User: What is the target, and where does the binder sit?

Model: The target is YrfG, a bacterial GMP/IMP nucleotidase. The site is mostly helical, with aromatic side chains among charged ones and loops alongside. Every structure and binding outcome here is computed rather than measured.

User: Here is the target: MVQYLSSERQKTMHKEIPLKEIKYVLLDLDGTLLDLYFDDYFWAHLVPEKYAEKHDISFGAAKDYLYSTYKSHEKTLNWCDIDFWSRELNLDIPALKEQIRHLIEVHPHVIEFLELMREQKKKIYLLTNAHGKTVKIKLRKTKIGKYFDDVLCSFDVGHPKEFVEFWEKAQKKLGFNKENSVFIDDTEDVLKSARDFGIKYLIFKSSANSKAEPKKADGFITIHDFRELM

And the starting nanobody: EVQLVESGGGLVQPGGSLRLSCAASGYFLDFYDYGWYRQAPGKGREFVAAISGGGSTEYADSVKGRFTISRDNSKNTVYLQMNSLRAEDTAVYYCAARLVPPSRSYYWGQGTQVTVSS

Folding the sequences together gives this model.
């Protein structure tokens, strides 16, 4: 009796999401599958530290400069371009990411979830605003690249996920359709963009950074841990 | 660990004032921008005010001239001074924080109730 109930539970991904209707599993990377602490530490600690060392200034002064500099490039293509940052800061940004690769960690139960989706023969696509060079480092460290049928970065389409143009081009390239896709992301504005585009099933991943409280997003199905989808 | 704790809510008469506080703790606090949002029963979350690390402020039209956001970086605390309160300001007020480098999402506090009743 219990084995039959467990088997029937695998027919739904979530109370409101019938597994039979899902053909495409669209996944964000940073914060959703991987601990966002790596990225926060990189930009808010390591880069300021190396900038301070290179320019022989205090850590505090480097942080002040970098806050202003990061802020001035917010919402531009430069923000997503690690080659731009390497030039602007005169630092080897990809090499610095390699120095702290030990902080690249997969969230609990993510691998089990990916294995289940592969077993159920779903198409799994990674959709990320991260630069391709960063994605390569992260997938090599975590070895989760083998689970994805394709990977699409914002630079591949020329638009961040917050814009409808990203979704139009992603759909054209990957062939998913709105009615049998689920999209999972830790960023409320990205989920709103996907909703406006018409993706039928949307999930907010609240536990993005292992060193921070869970985020909140009203109006979306919310999970804290991927076991809630298994 | 990043945590936001609001305080200073309560019951006040129309025309009264309250000062909300949001104490931030955790790492990388120099890189956060802050804001206040509110949610009345049965309504969605509404932007109230924001303050950048550099001190630039932004306000919703409904609160301009009555509310003032400020921050004290030495205490990692953000304030919302609310004057000339109206019944329509009744809501749970949430502090929000955004780490400037990558995230476009806010981390949220637990909220503090503000009730304006005659």
């Amino acid at each position: 009796m219990v084995q039959y109930l467990s088997s029937e539970r695998q027919k739904t991904m979530h109370k409101e999401i019938p597994l039979k209707e899902i053909k495409y599993v669209l996944l964000d990377l940073d914060g959703t599958l991987l601990d966002l602490y790596f990225d926060d530490y990189f930009w808010a600690h390591l880069v300021p530290e190396k900038y301070a060392e290179k320019h022989d200034i205090s850590f505090g002064a480097a942080k002040d400069y970098l806050y202003s500099t990061y802020k001035s490039h917010e919402k531009t293509l430069n923000w997503c371009d690690i080659d731009f940052w390497s030039r602007e800061l005169n630092l080897d940004i990809p090499a610095l990411k390699e120095q702290i690769r030990h902080l690249i960690e997969v969230h609990p139960h993510v691998i089990e979830f990916l294995e289940l989706m592969r077993e159920q023969k779903k198409k799994i696509y990674l959709l990320t605003n991260a630069h391709g060079k960063t994605v390569k480092i992260k997938l090599r460290k975590t070895k989760i690249g083998k689970y994805f049928d394709d990977v699409l970065c914002s630079f591949d389409v020329g638009h961040p996920k917050e814009f409808v143009e990203f979704w139009e081009k992603a759909q054209k390239k990957l062939g998913f359709n709105k009615e049998n896709s689920v999209f999972i992301d830790d960023t409320e504005d990205v989920l709103k963009s996907a909703r406006d585009f018409g993706i039928k099933y949307l999930i907010f991943k609240s536990s993005a950074n292992s060193k921070a409280e869970p985020k909140k997003a009203d109006g979306f199905i919310t999970i804290h841990d991927f076991r809630e989808l298994m | 660990e990043v945590q936001l704790v609001e305080s200073g809510g309560g019951l006040v008469q129309p025309g009264g004032s309250l000062r909300l506080s949001c104490a931030a703790s955790g790492y990388f606090l120099d890189f956060y921008d802050y804001g206040w949002y509110r949610q009345a029963p049965g309504k969605g979350r509404e932007f109230v005010a924001a303050i950048s690390g550099g001190g630039s402020t932004e306000y919703a039209d409904s609160v301009k001239g009555r509310f003032t956001i400020s921050r004290d970086n030495s205490k990692n605390t953000v304030y919302l001074q609310m004057n000339s309160l109206r019944a329509e300001d009744t809501a749970v007020y949430y502090c929000a924080a955004r780490l400037v480098p990558p995230s476009r999402s806010y981390y949220w506090g637990q909220g503090t109730q503000v009730t304006v009743s005659s």

Numbering runs sequentially along each chain, without an antibody scheme. Sort the binder substitution P102F into one of three bins: stronger, weaker, or no change.

Model: Predicted much weaker than the start, our reference until a step improves on it. In CDR3, Pro102 rests against target Trp79. Phenylalanine keeps that contact and adds target Asp39 and Trp43, so the contacts alone don't explain the loss.

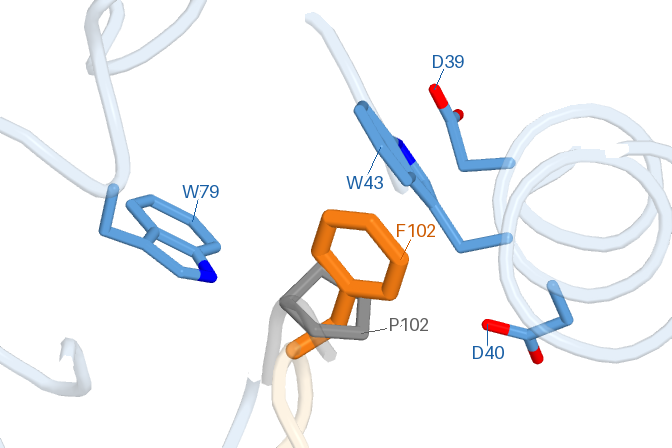
P102F, with the old side chain gray, the new one orange, and target Asp39, Trp43 and Trp79 blue. The close-ups each come from a single predicted structure, whose polar contacts are dashed; the text follows the consensus of the predictions, so the two can differ.

User: Say whether G53L raises binding.

Model: It doesn't; predicted binding falls sharply. The backbone of CDR2's Gly53 hydrogen-bonds to target Tyr67. With leucine, the binder cannot be placed reliably, suggesting little room for a side chain.

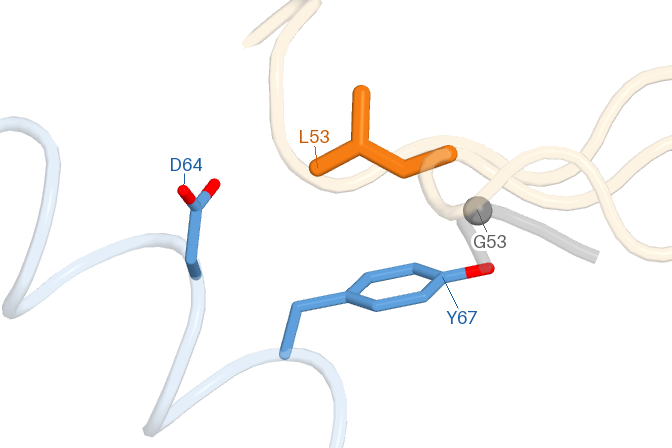
G53L beside target Asp64 and Tyr67.

User: Up, down, or flat: binding after L99R?

Model: Far down, as modelled. Leu99 in CDR3 lies against target Asp40. Arginine adds a salt bridge and a hydrogen bond to that residue, but binder Pro101 loses target Trp43. The charge pairing may come at the expense of the loop's fit.

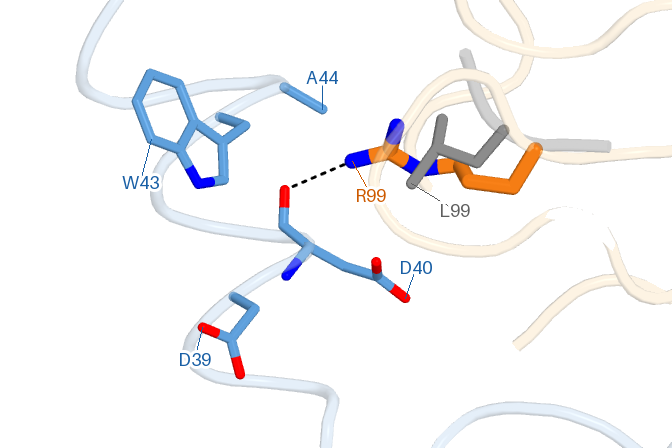
L99R near target Asp40 and Trp43.

User: Indicate whether F31Y with S103N raises, lowers, or preserves binding.

Model: The pair greatly lowers predicted binding. CDR1's Phe31 nestles among target Ala44, Pro48, Lys63, Leu66, Tyr67 and Tyr70, while CDR3's Ser103 has no consistent partner. The variant finds no dependable placement. Burying a hydroxyl could be costly, but this step doesn't separate the substitutions.

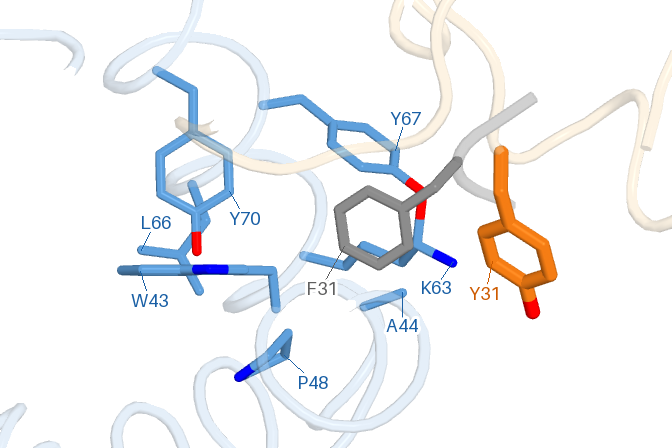
F31Y among target Ala44, Pro48, Leu66, Tyr67 and Tyr70.

User: Say Y32F and G54R go into the binder. Gain, loss, or no real change?

Model: A predicted gain, and both enter the reference. CDR1 position 32 has no stable target contact either way. In CDR2, Gly54 only grazes target Tyr67, whereas arginine lies against it, forms a salt bridge with target Asp64, and hydrogen-bonds to that residue's backbone and to target Ser68. These contacts plausibly help, though neither substitution is tested alone.

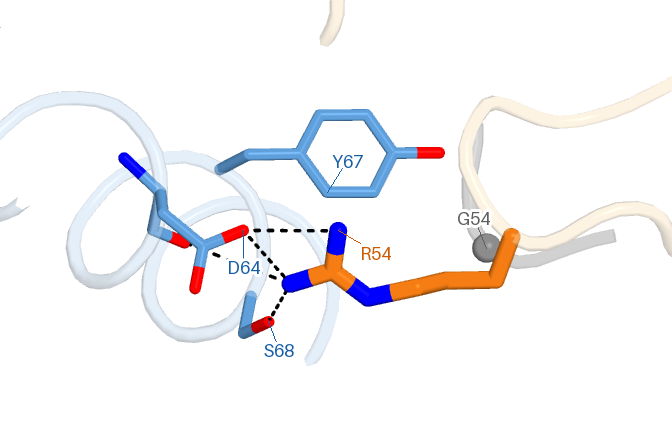
G54R with target Asp64, Tyr67 and Ser68.

User: Your verdict on P101L: a help, a hindrance, or neither?

Model: Neither, really, in the prediction, so proline stays. In this reference, CDR3's Pro101 touches target Trp79. Leucine instead meets target Asp40, Trp43, Ala44 and Tyr70, while binder Arg54 loses its salt bridge. The changes may offset each other.

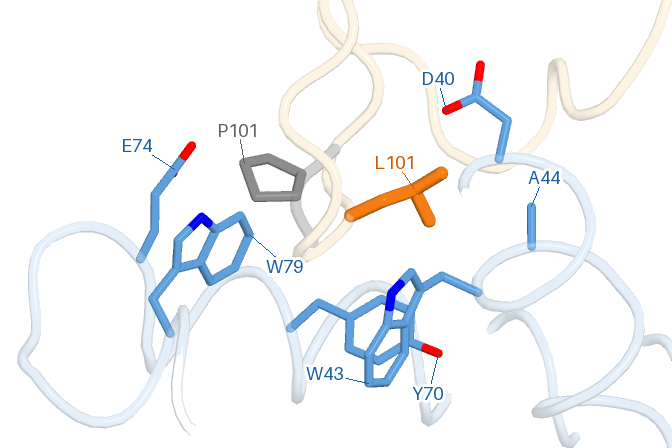
P101L amid target Asp40, Trp43, Ala44, Tyr70 and Trp79.

User: Which bin for S105D: stronger, weaker, or no change?

Model: A weaker binder, as computed. CDR3's Ser105 hydrogen-bonds to target Asp40. Aspartate trades that for a salt bridge with target Lys215, but also approaches target Asp186, which may repel it. Binder Arg54 loses its salt bridge too.

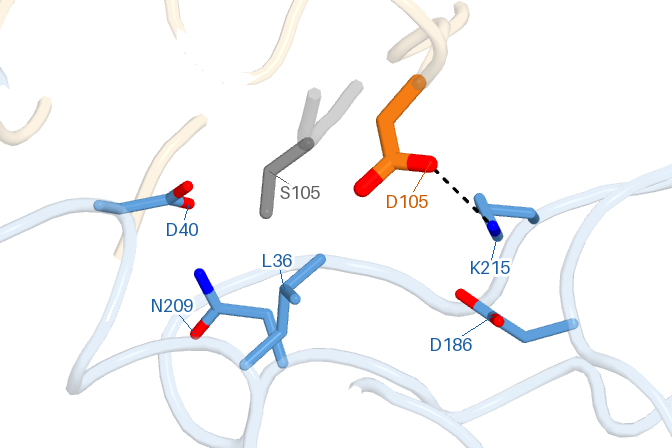
S105D near target Asp40, Asp186 and Lys215.

User: Does R98K raise binding?

Model: It doesn't; it is predicted to lower it. At this CDR3 position, both side chains pair with target Glu74, and lysine even avoids arginine's closeness to the positive target Lys71. The contacts offer no clear reason for the decline.

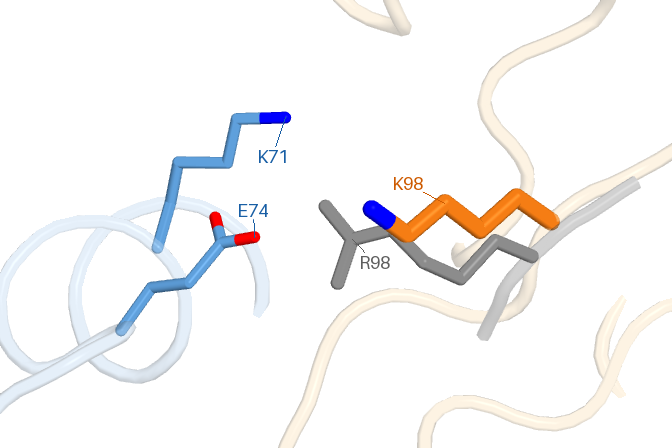
R98K with target Lys71 and Glu74.

User: Binding after Y107R: up, down, or flat?

Model: Steeply down, by prediction. CDR3's Tyr107 hydrogen-bonds to target Asp40 and Asn209 and leans on target Ala212. Arginine merely brushes target Leu36 and Asp40. The binder shifts, and its Arg54 and Ser105 lose bonds, suggesting that the tyrosine helps set its orientation.

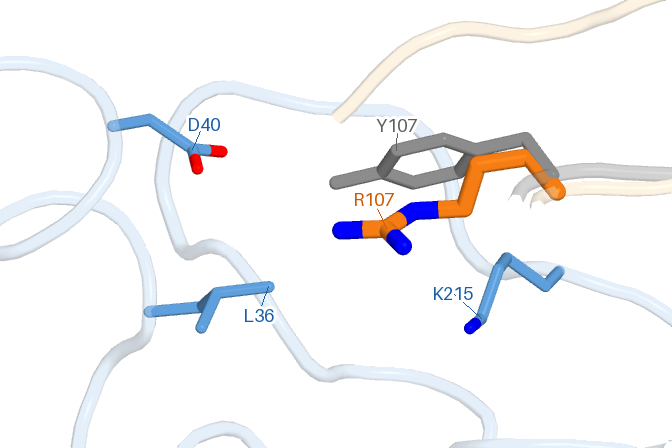
Y107R near target Leu36, Asp40 and Lys215, with the old binder superimposed on the new pose.

User: Does G53M raise, lower, or preserve binding?

Model: It lowers modelled binding severely. Methionine keeps this CDR2 position's backbone hydrogen bond to target Tyr67 and adds packing there, so the contacts don't account for it. Since leucine also fares badly, the loop may need glycine's small size or backbone freedom.

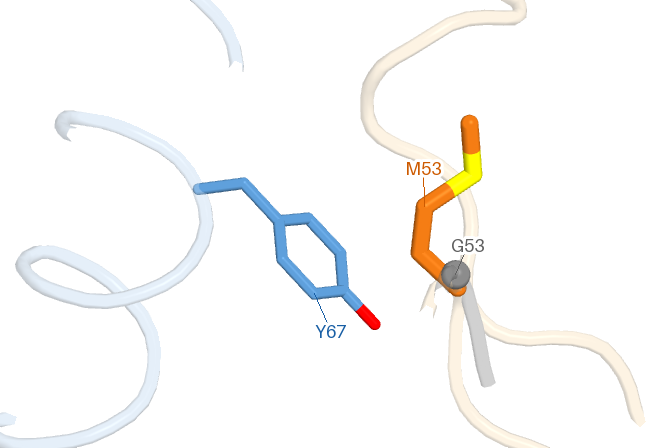
G53M beside target Tyr67.

User: Suppose the binder carries Y106E. Gain, loss, or no real change?

Model: A computed gain, and Glu106 joins the reference. CDR3's Tyr106 has no lasting target contact, while glutamate lies against target Lys215, whose positive charge may suit it. Elsewhere, binder Arg45 gains a salt bridge with target Glu188, and binder Arg98 loses its own with target Glu74, so the benefit may not be purely local.

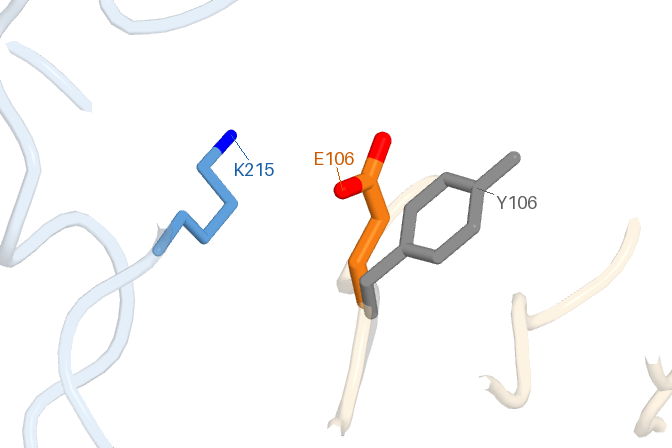
Y106E beside target Lys215.

User: Is F28T with D33A a help, a hindrance, or neither?

Model: A major predicted hindrance. In CDR1, Phe28 sits against target Tyr37, Asp40, Tyr41 and Ala44, while Asp33 hydrogen-bonds to target Tyr67 and pairs with target Lys71. With both ring and charge removed, no convincing binding arrangement emerges. Either substitution, or both, could be responsible.

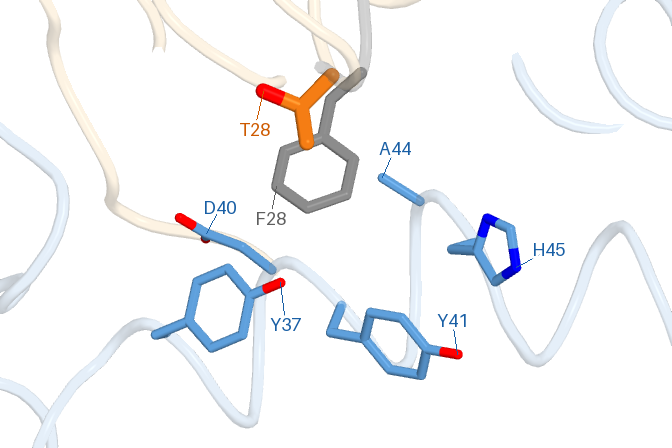
F28T near target Tyr37, Asp40, Tyr41 and Ala44, with the variant superimposed on the earlier pose.

User: Sort F31E: stronger, weaker, or no change.

Model: Much weaker, the prediction says. CDR1's Phe31 fills the pocket lined by target Ala44, Pro48, Leu66, Tyr67 and Tyr70. With glutamate, the binder's placement becomes uncertain, probably because these largely nonpolar surroundings suit a charge poorly.

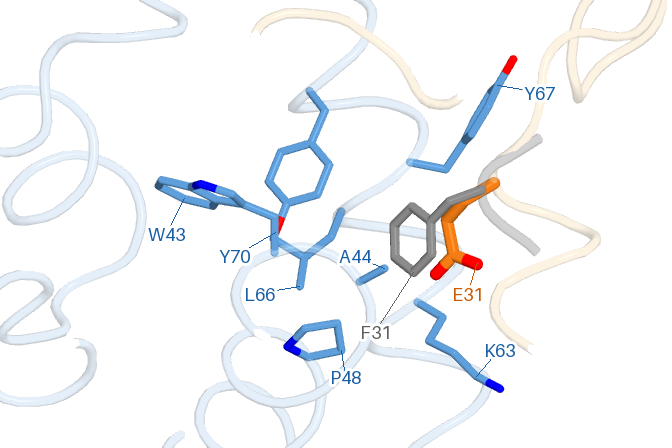
F31E among target Ala44, Pro48, Leu66 and Tyr70, with the variant superimposed on the earlier pose.

User: Say whether P101T raises binding.

Model: It does, as modelled, and Thr101 enters the reference. CDR3's Pro101 touches target Glu74 and Trp79, while threonine meets target Trp43, Ala44 and Tyr70. Binder Ser103 also gains contact with target Asp39. Leucine reaches similar partners without benefit, so a smaller, more polar side chain may fit better, although the two steps use different references.

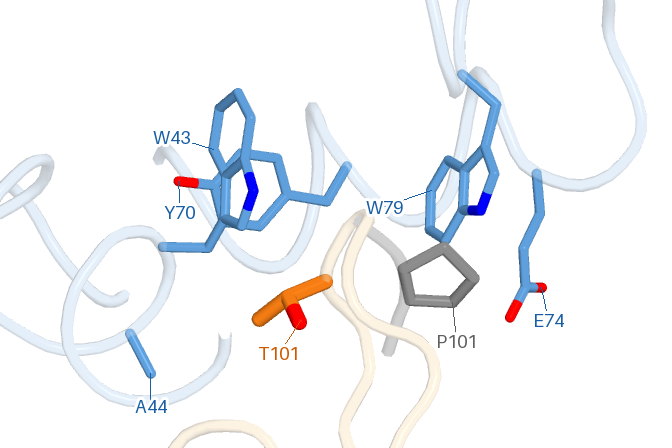
P101T amid target Trp43, Ala44, Tyr70, Glu74 and Trp79.

User: Up, down, or flat after D33I with S103N?

Model: Down, by prediction. In CDR1, isoleucine touches target Lys71 but gives up aspartate's salt bridge to it and hydrogen bond to target Tyr67. In CDR3, asparagine keeps serine's contacts with target Asp39 and Asp40 and adds target Trp43. The lost polar bonds seem the likelier cause, but the effects aren't separated.

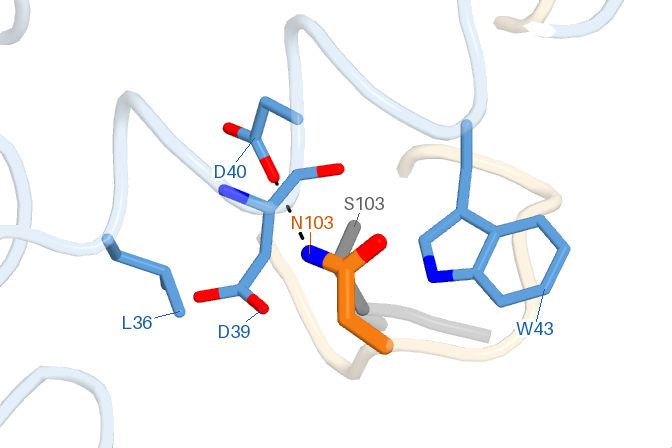
S103N near target Asp39, Asp40 and Trp43.

User: Indicate whether D33Y raises, lowers, or preserves binding.

Model: It lowers expected binding. Tyrosine at this CDR1 position only skims target Tyr67 and Lys71, and binder Arg54 loses its packing against that same Tyr67. This suggests that a short, negative side chain serves both partners better than a neutral ring.

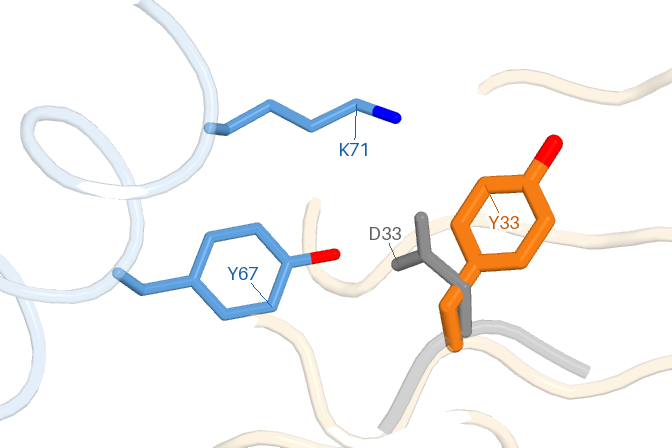
D33Y with target Tyr67 and Lys71.

User: Which design comes out best overall?

Model: The one carrying Y32F, G54R, P101T and Y106E. It is predicted to bind far better than the start, with a confidently modelled interface.

Its sequence: EVQLVESGGGLVQPGGSLRLSCAASGYFLDFFDYGWYRQAPGKGREFVAAISGRGSTEYADSVKGRFTISRDNSKNTVYLQMNSLRAEDTAVYYCAARLVTPSRSEYWGQGTQVTVSS

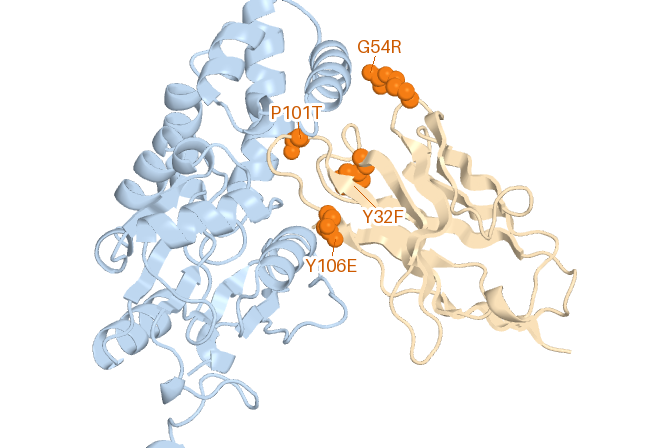
The final complex, with the target pale blue, the binder pale orange, and side chains changed from the start as orange spheres.

User: What does this target want from a binder?

Model: The predictions favor nonpolar packing on the helices, surrounded by matched polar groups. In CDR1, that means phenylalanines at 28 and 31, with aspartates at 30 and 33 facing target Lys63 and Lys71. In CDR2, it means glycine at 53 and probably arginine at 54, reaching target Asp64.

In CDR3, they favor Leu99 against target Asp40 and compact Val100, Thr101 and Pro102 against the target's aromatic patch. Binder Ser103, Ser105 and Tyr107 supply hydrogen bonds to target Asp40, while glutamate is preferred over tyrosine at 106, and arginine over lysine at 98.

They disfavor bulk at binder positions 53 and 102, negative charge at 31 and 105, arginine at 99 and 107, and removing the acid at 33. Extra contacts alone are a poor guide here, since several substitutions add them and still weaken predicted binding.